The target was a bacterial four helix bundle protein.

Target sequence: MEKNVKKELDTIKQMVLRWQKSYLGWARDDGGNDYLIEEFSEEISMYVSPLVRRLCENDFLTSFEHHEFMDSCYNQLNELHDLIKIKEAETKTKPKGIWA

Starting nanobody (VHH), numbered sequentially along the chain: QWQLVESGGGLVQAGGSLRLSCTASGFIIGEALSGWYRQTAGNEREWVAFILRLGRIGYADSVKGRFTISRDNAKNTVYLQMNSLKPEDTAVYYCAATDPDTNEFSWGQGTPVTVSS

Predicted starting complex, target first:
């Protein structure tokens, strides 16, 4: 993988991480957050997937590198789901007035 | 830098309608996650509705079917059309937005809505 291509992929990865953090900030404590997961999934498929596919089609990435990168992006979606569940659980069980 | 200005609140009789507007400056509203919250005295802010970057919309169960959120990107404005208003809709309504690229969060000053029975 060329240095310029790696730098572009790292930039995309950082963008996906920033999106994840913003979606987590809008997550509701009482549930009903599936729409955030759906929107994040759609942003990856609409903005990230076409860019990375084009790199692969032009031989800047192997098929393995393409698959691996897209898997890492979709793993951020799974992580968002888990982080939302933690946020929901902490709100329901947090002791009043005491926090470590 | 980022500012949100609400308007359109006021006094209305039960069964009536109001349209709230939220105009953004310093950023492009269509590139942000945005929505509406409301707050009654002595309570935490309650989510009402949002509109996401790709246009996906959500509503709180208490307003579903009565309220409609929309966005006009040319005017950099998000709207909340509130129909069939009830006394329990009485609150200060706040516009909120978060830029997913920077995670900066912004609130408007709030616009009071009073629904008389």

All structures and outcomes here were computed rather than measured, and real binding may differ.

Step 1 made the change L54N in the binder's CDR2, and the predicted binding verdict was unfavorable. An amide replaced a hydrophobic side chain of similar size. Neither the start nor the variant could be placed reliably on the target, so no contacts explained the drop. The start remained the incumbent, the best design so far.

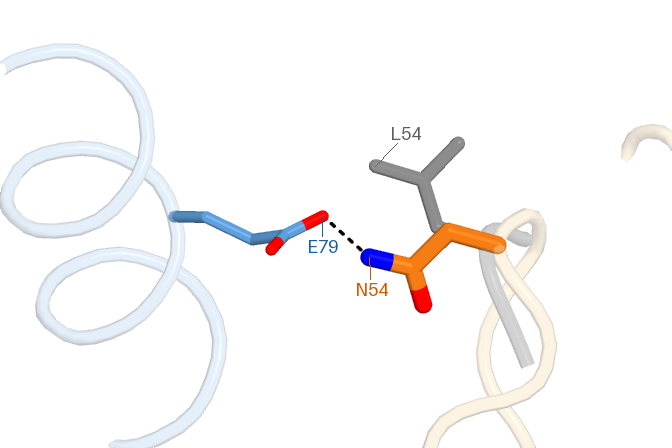
L54N with target E79, the old binder laid onto the new pose; close-ups show the old side chain in gray, the new one in orange and target residues in blue. Throughout, dashed lines are the polar contacts of just the one model drawn; the discussion ignores those that don't recur across predictions.

Step 2 tried L54R, and the direction of predicted binding was downward. Arginine put a long, positively charged side chain at the same CDR2 position. The binder's placement stayed uncertain, leaving no way to tell whether charge or shape mattered more. The change was dropped.

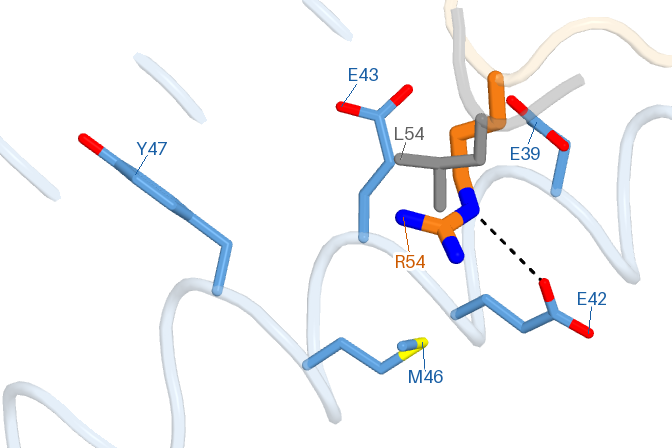
L54R with target E39, E42, E43, M46 and Y47.

In step 3, the L54A variant showed poorer predicted binding. Alanine kept the position nonpolar but trimmed it to a methyl group. Again there was no dependable pose, though losses with an amide, a cation and a small side chain suggested that leucine's hydrophobic bulk was useful. L54 stayed.

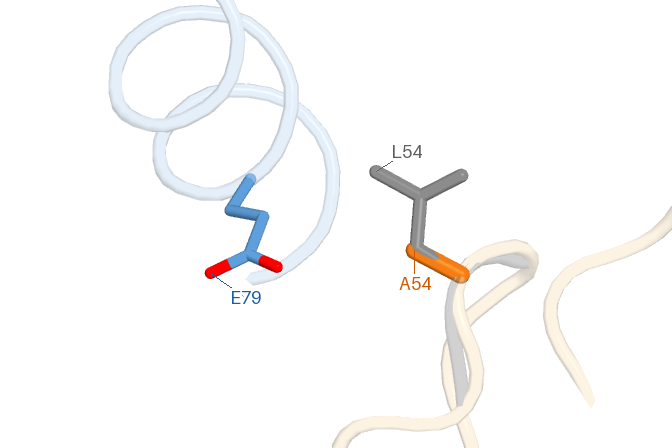
L54A with target E79, the old binder laid onto the new pose.

The expected effect of step 4, D99R in CDR3, was weaker binding. The change reversed the side chain's charge from negative to positive. With neither design settling into a credible complex, the loss could not be traced to any target residue, and the incumbent stood.

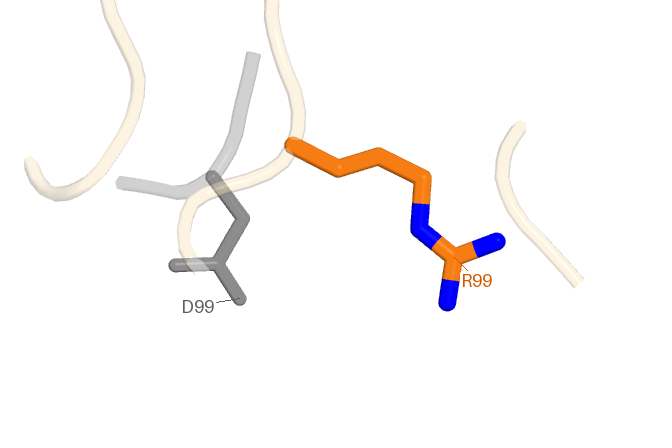
D99R, with no target residue near enough to be drawn.

For N103W in step 5, the computed binding verdict was unfavorable. A large indole ring replaced a small polar amide in CDR3. The placement was too uncertain, before and after, to show what either side chain touched, and the change was set aside.

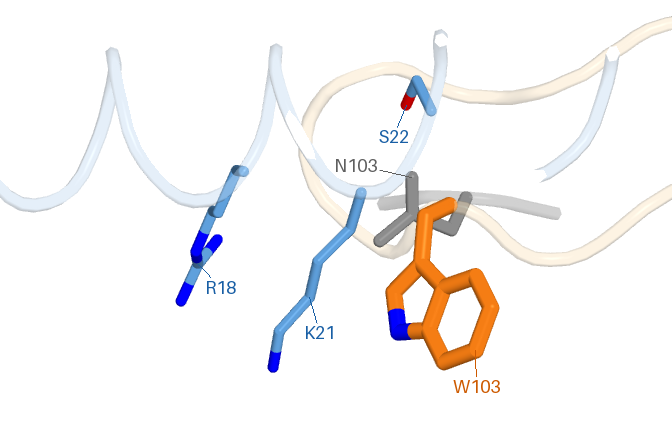
N103W with target R18, K21 and S22.

Step 6 made D99N, and predicted binding moved upward. The binder now took a defined pose, yet its N99 made no consistent contact with the target. The amide kept roughly the shape of aspartate without its charge. Since arginine had done worse here, a small neutral residue may have suited the CDR3 loop better than either charge, but the contacts did not establish this. The D99N design became the incumbent.

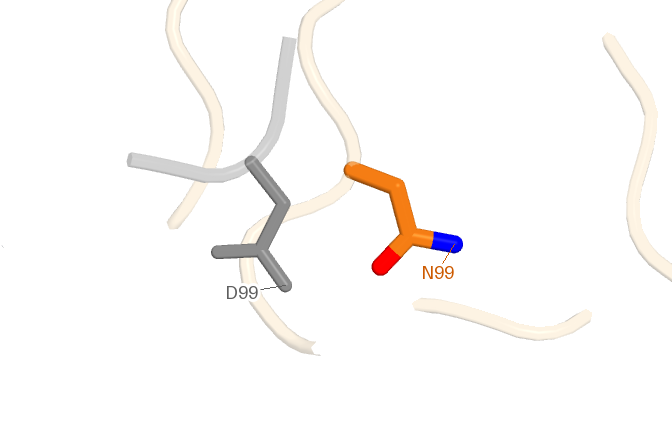
D99N, the old binder laid onto the new pose, with no target residue near enough to be drawn.

In step 7, the T98L variant showed essentially unchanged binding in the prediction. T98 in CDR3 had rested against target S22, and the larger leucine reached target G25 and W26 as well. Touching more of the target brought no evident benefit here, so the incumbent kept threonine.

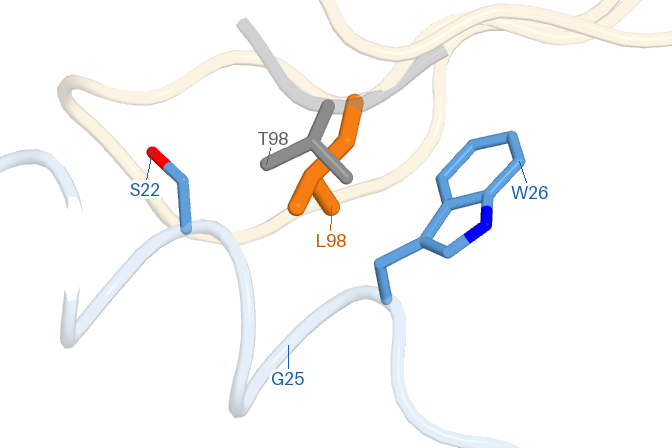
T98L with target S22, G25 and W26.

The expected effect of R53N, in step 8, was much weaker binding. R53 in CDR2 had lain against target W19 and formed a salt bridge with target E43. With asparagine, the binder no longer had a reliable pose. A short neutral amide offers neither arginine's reach nor its charge, and the loss suggested that one or both helped anchor CDR2. R53 was retained.

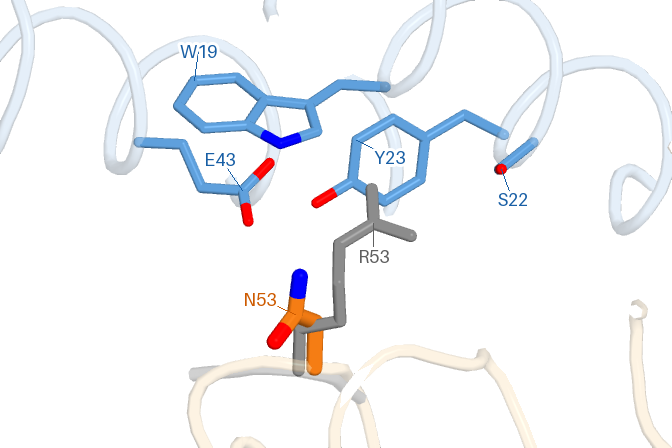
R53N with target W19, S22, Y23 and E43, the variant laid onto the earlier design's pose.

Looking at F50I in step 9, the predicted binding verdict was favorable. Both side chains at this CDR2 position packed against target W26 and Y35. The differences appeared nearby, where the binder's framework residues Y37 and W47 gained contact with target W26, and its L52 met target Y23. The branched isoleucine may have let the surrounding surface settle better against these aromatic rings. F50I was carried forward with D99N.

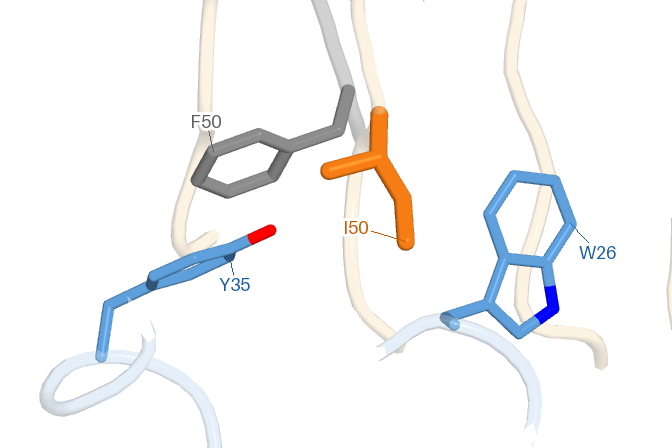
F50I with target W26 and Y35.

Step 10 tried N103G, and predicted binding moved in no clear direction. The binder's N103 had leaned on target K21 and hydrogen-bonded to target S22. Glycine only grazed target R18, K21 and S22, but the neighboring binder residue E104 gained a salt bridge to that lysine. The new charge pair may have offset the lost hydrogen bond. The incumbent was unchanged.

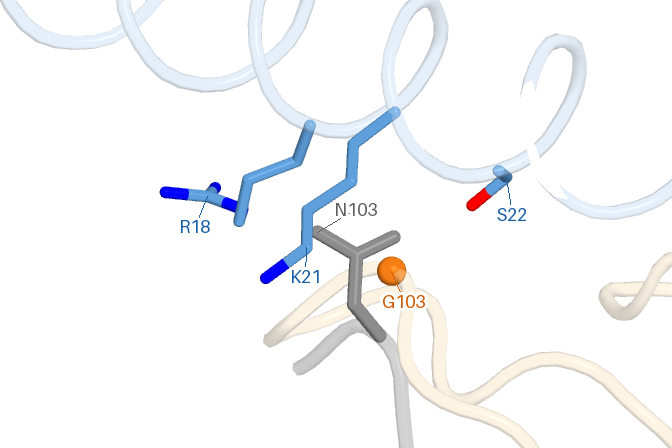
N103G with target R18, K21 and S22.

In step 11, the N103Y variant showed poorer modelled binding. Tyrosine kept the packing against target K21 but lost the hydrogen bond to target S22. Glycine had given up that bond at little cost, so the difference plausibly lay in the ring's bulk or in the lack of a compensating salt bridge. The change was not kept.

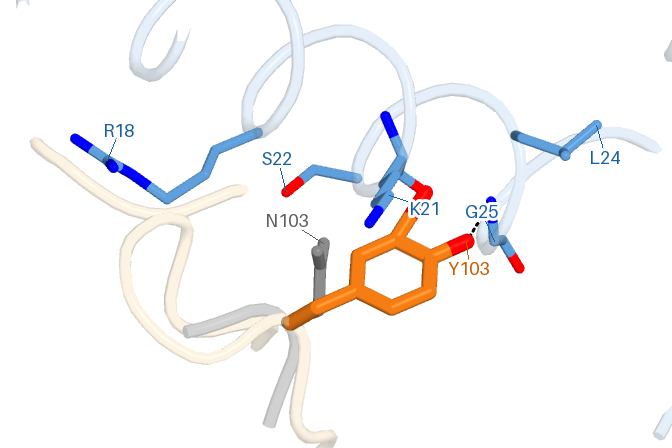
N103Y with target R18, K21, S22, L24 and G25.

Step 12 repeated N103W on the current incumbent, and the expected effect was weaker binding. Tryptophan spread across target L17, R18, W19 and K21, without the hydrogen bond to target S22. Together with the tyrosine and glycine results, this suggested that the position suited a small residue and that broader aromatic contact was a poor substitute. N103 stayed.

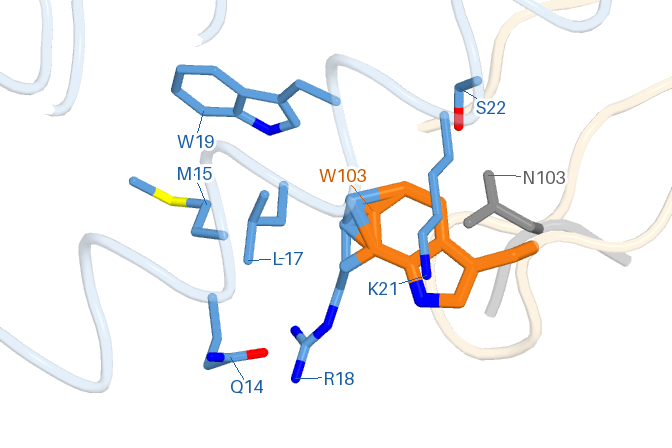
N103W with target residues including L17, R18, W19, K21 and S22.

For G35R in step 13, the predicted binding verdict was strongly unfavorable. The binder's G35, in CDR1, had made only glancing contact with target W26, and the arginine variant could not be placed with confidence. Having no side chain, glycine probably left room for the target's tryptophan, room that a long charged residue would have filled. The incumbent kept G35.

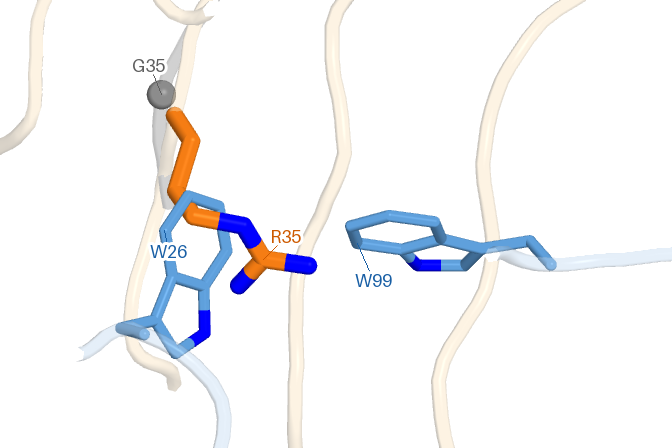
G35R with target W26 and W99, the variant laid onto the earlier design's pose.

Step 14 made I50Y, and predicted binding stayed about level. Tyrosine lay against target W26 and Y35, as isoleucine had. Elsewhere, binder W47 lost contact with target W26, and binder L52 with target Y23 and L36, at no clear cost. This tempered the reading of step 9, since neither smaller size nor those neighboring contacts fully explained isoleucine's advantage over phenylalanine. I50 stayed in the incumbent.

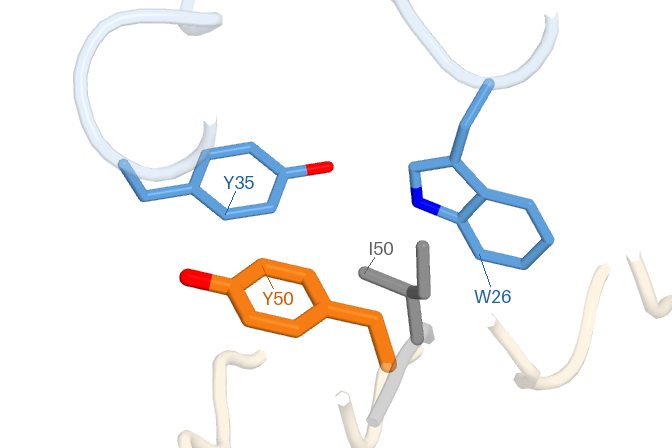
I50Y with target W26 and Y35.

In step 15, the G58S variant showed far better predicted binding. G58 in CDR2 had only brushed target Y35. Serine packed against that ring and hydrogen-bonded to R28 in a target loop. Binder N103 also gained a hydrogen bond to the backbone of target R18, while binder W47, R53 and T98 lost their packing against target W26, W19 and S22, respectively. The small hydroxyl side chain appeared to fill a gap and find a polar partner, perhaps reseating the binder a little. G58S joined F50I and D99N in the incumbent.

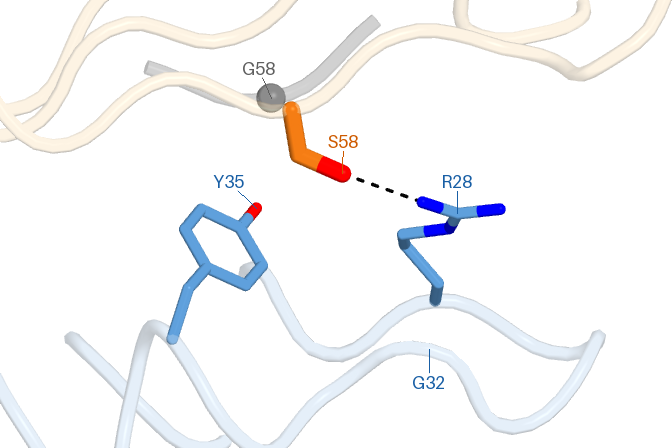
G58S with target R28, G32 and Y35.

The expected effect of L54W, in step 16, was much weaker binding. The binder's L54 had nestled among target E39, E42, E43 and Y47, with its backbone hydrogen-bonded to E39. Tryptophan still touched target E43 and Y47 and added a hydrogen bond to E43, but gave up E39 and E42. The hydrogen bonds from binder S58 to target R28, and from binder D101 and N103 to target R18, also disappeared. New packing by binder R53, T98 and F105 did not compensate. The large ring seemed to have shifted the whole interface, and the change was dropped.

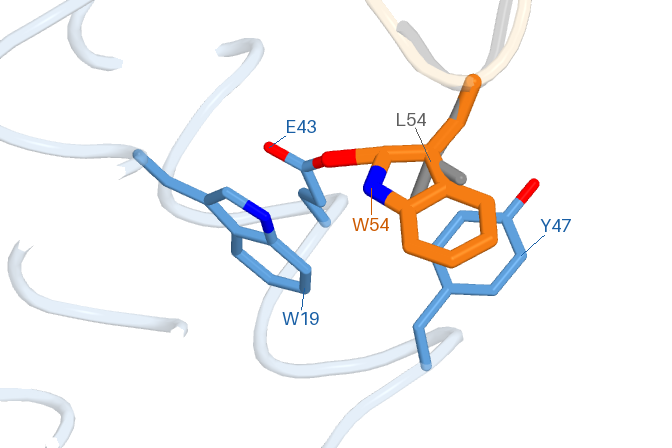
L54W with target W19, E43 and Y47, the old binder laid onto the new pose.

Looking at R56I in step 17, the computed binding verdict was strongly unfavorable. R56 in CDR2 had lain along target Y35 and formed salt bridges with target E38, E39 and E42. Isoleucine kept packing against target Y35 and E39 but had no charge to offer this acidic patch, which was the likeliest cause of the drop. Hydrogen bonds from binder S58 to target R28 and from the backbone of binder D101 to target R18 were lost too. R56 was retained.

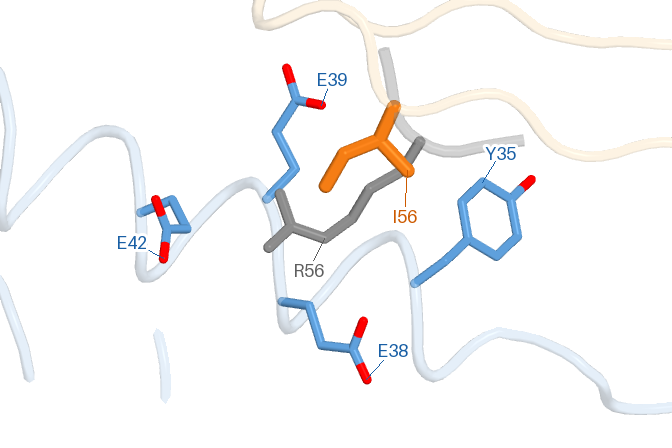
R56I with target Y35, E38, E39 and E42.

Step 18 returned to L54R, and predicted binding moved sharply downward. Arginine kept the backbone hydrogen bond to target E39, reached target M46 and made a salt bridge with target E42, but lost leucine's packing against target E43 and Y47. Binder R53 lost its backbone hydrogen bond to target E39, and binder S58 its bond to target R28. Acidic surroundings were thus no guarantee that another cation would help. Across all the variants at this position, leucine seemed the best fit to the tyrosine ring and the nonpolar stems of the glutamates, and it stayed.

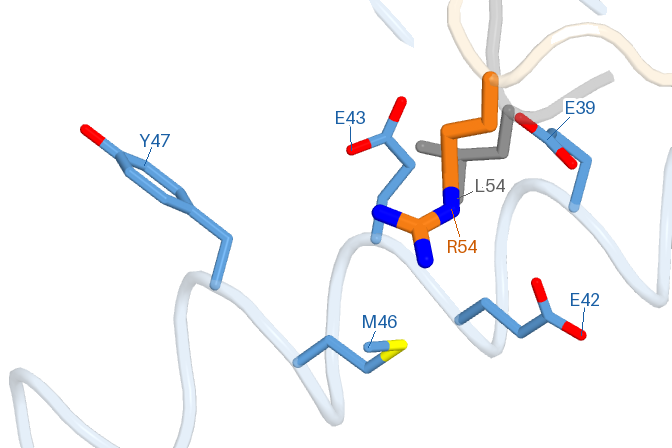
L54R with target E39, E42, E43, M46 and Y47.

In step 19, the S58Y variant showed far poorer predicted binding. Serine had hydrogen-bonded to target R28 and sat against target Y35, whereas the tyrosine variant had no trustworthy pose. Tyrosine also carries a hydroxyl, but at the end of a ring that was probably too large for this space. The incumbent kept S58.

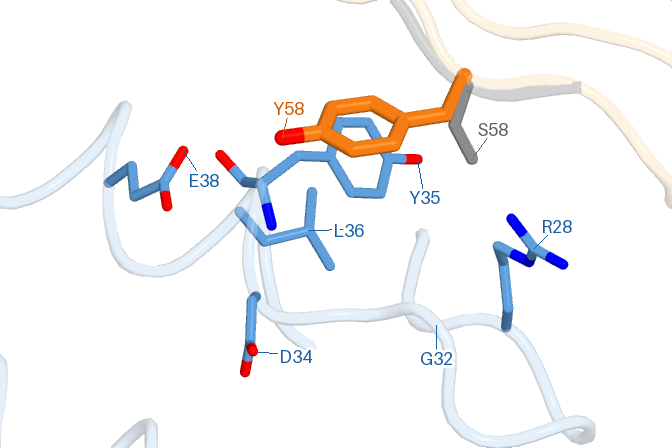
S58Y with target R28, G32, D34, Y35, L36 and E38, the variant laid onto the earlier design's pose.

The best design in the series carried F50I, G58S and D99N. It ranked far above the start in predicted binding, and its interface was modelled with moderate confidence.

Final sequence: QWQLVESGGGLVQAGGSLRLSCTASGFIIGEALSGWYRQTAGNEREWVAIILRLGRISYADSVKGRFTISRDNAKNTVYLQMNSLKPEDTAVYYCAATNPDTNEFSWGQGTPVTVSS

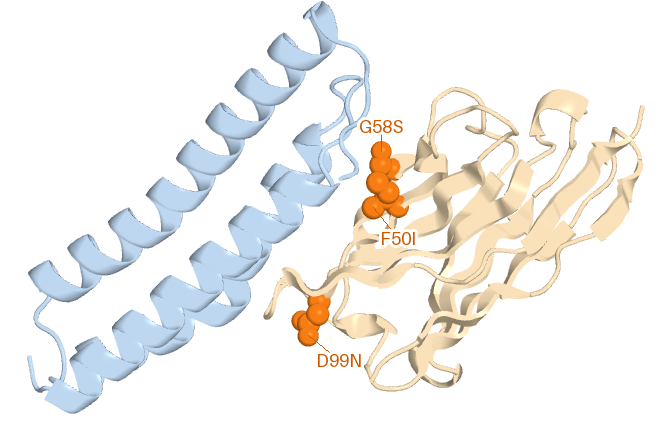
The whole final complex, with the target in pale blue, the binder in pale orange and the side chains that differ from the start as orange spheres.

The predictions favored a binder whose CDR2 matched the target's acidic helical face in both charge and shape. Arginines at binder positions 53 and 56 paired with target E43 and with target E38, E39 and E42, respectively. Between them, position 54 did best with the medium-sized hydrophobic leucine. Position 58 favored serine, small enough to sit beside target Y35 and able to hydrogen-bond to target R28.

The target's aromatic patch of Y23, W26 and Y35 was covered by binder L33, Y37, I50, L52 and F105. Of these only position 50 was varied, and it favored isoleucine over phenylalanine, with tyrosine about level with isoleucine. In CDR3, binder D101 and N103 supplied hydrogen bonds to the target helix bearing R18, W19 and S22. Position 103 favored a small residue, position 98 tolerated threonine or leucine, and position 99 did best with neutral asparagine despite making no steady contact.

The predictions argued against shorter neutral residues at binder positions 53 and 56, large rings at 54, 58 and 103, alanine or asparagine at 54, and arginine at 35, 54 or 99. They favored keeping the CDR2 salt bridges and the hydrogen bonds to target R18 and R28 over adding bulk to reach more of the surface.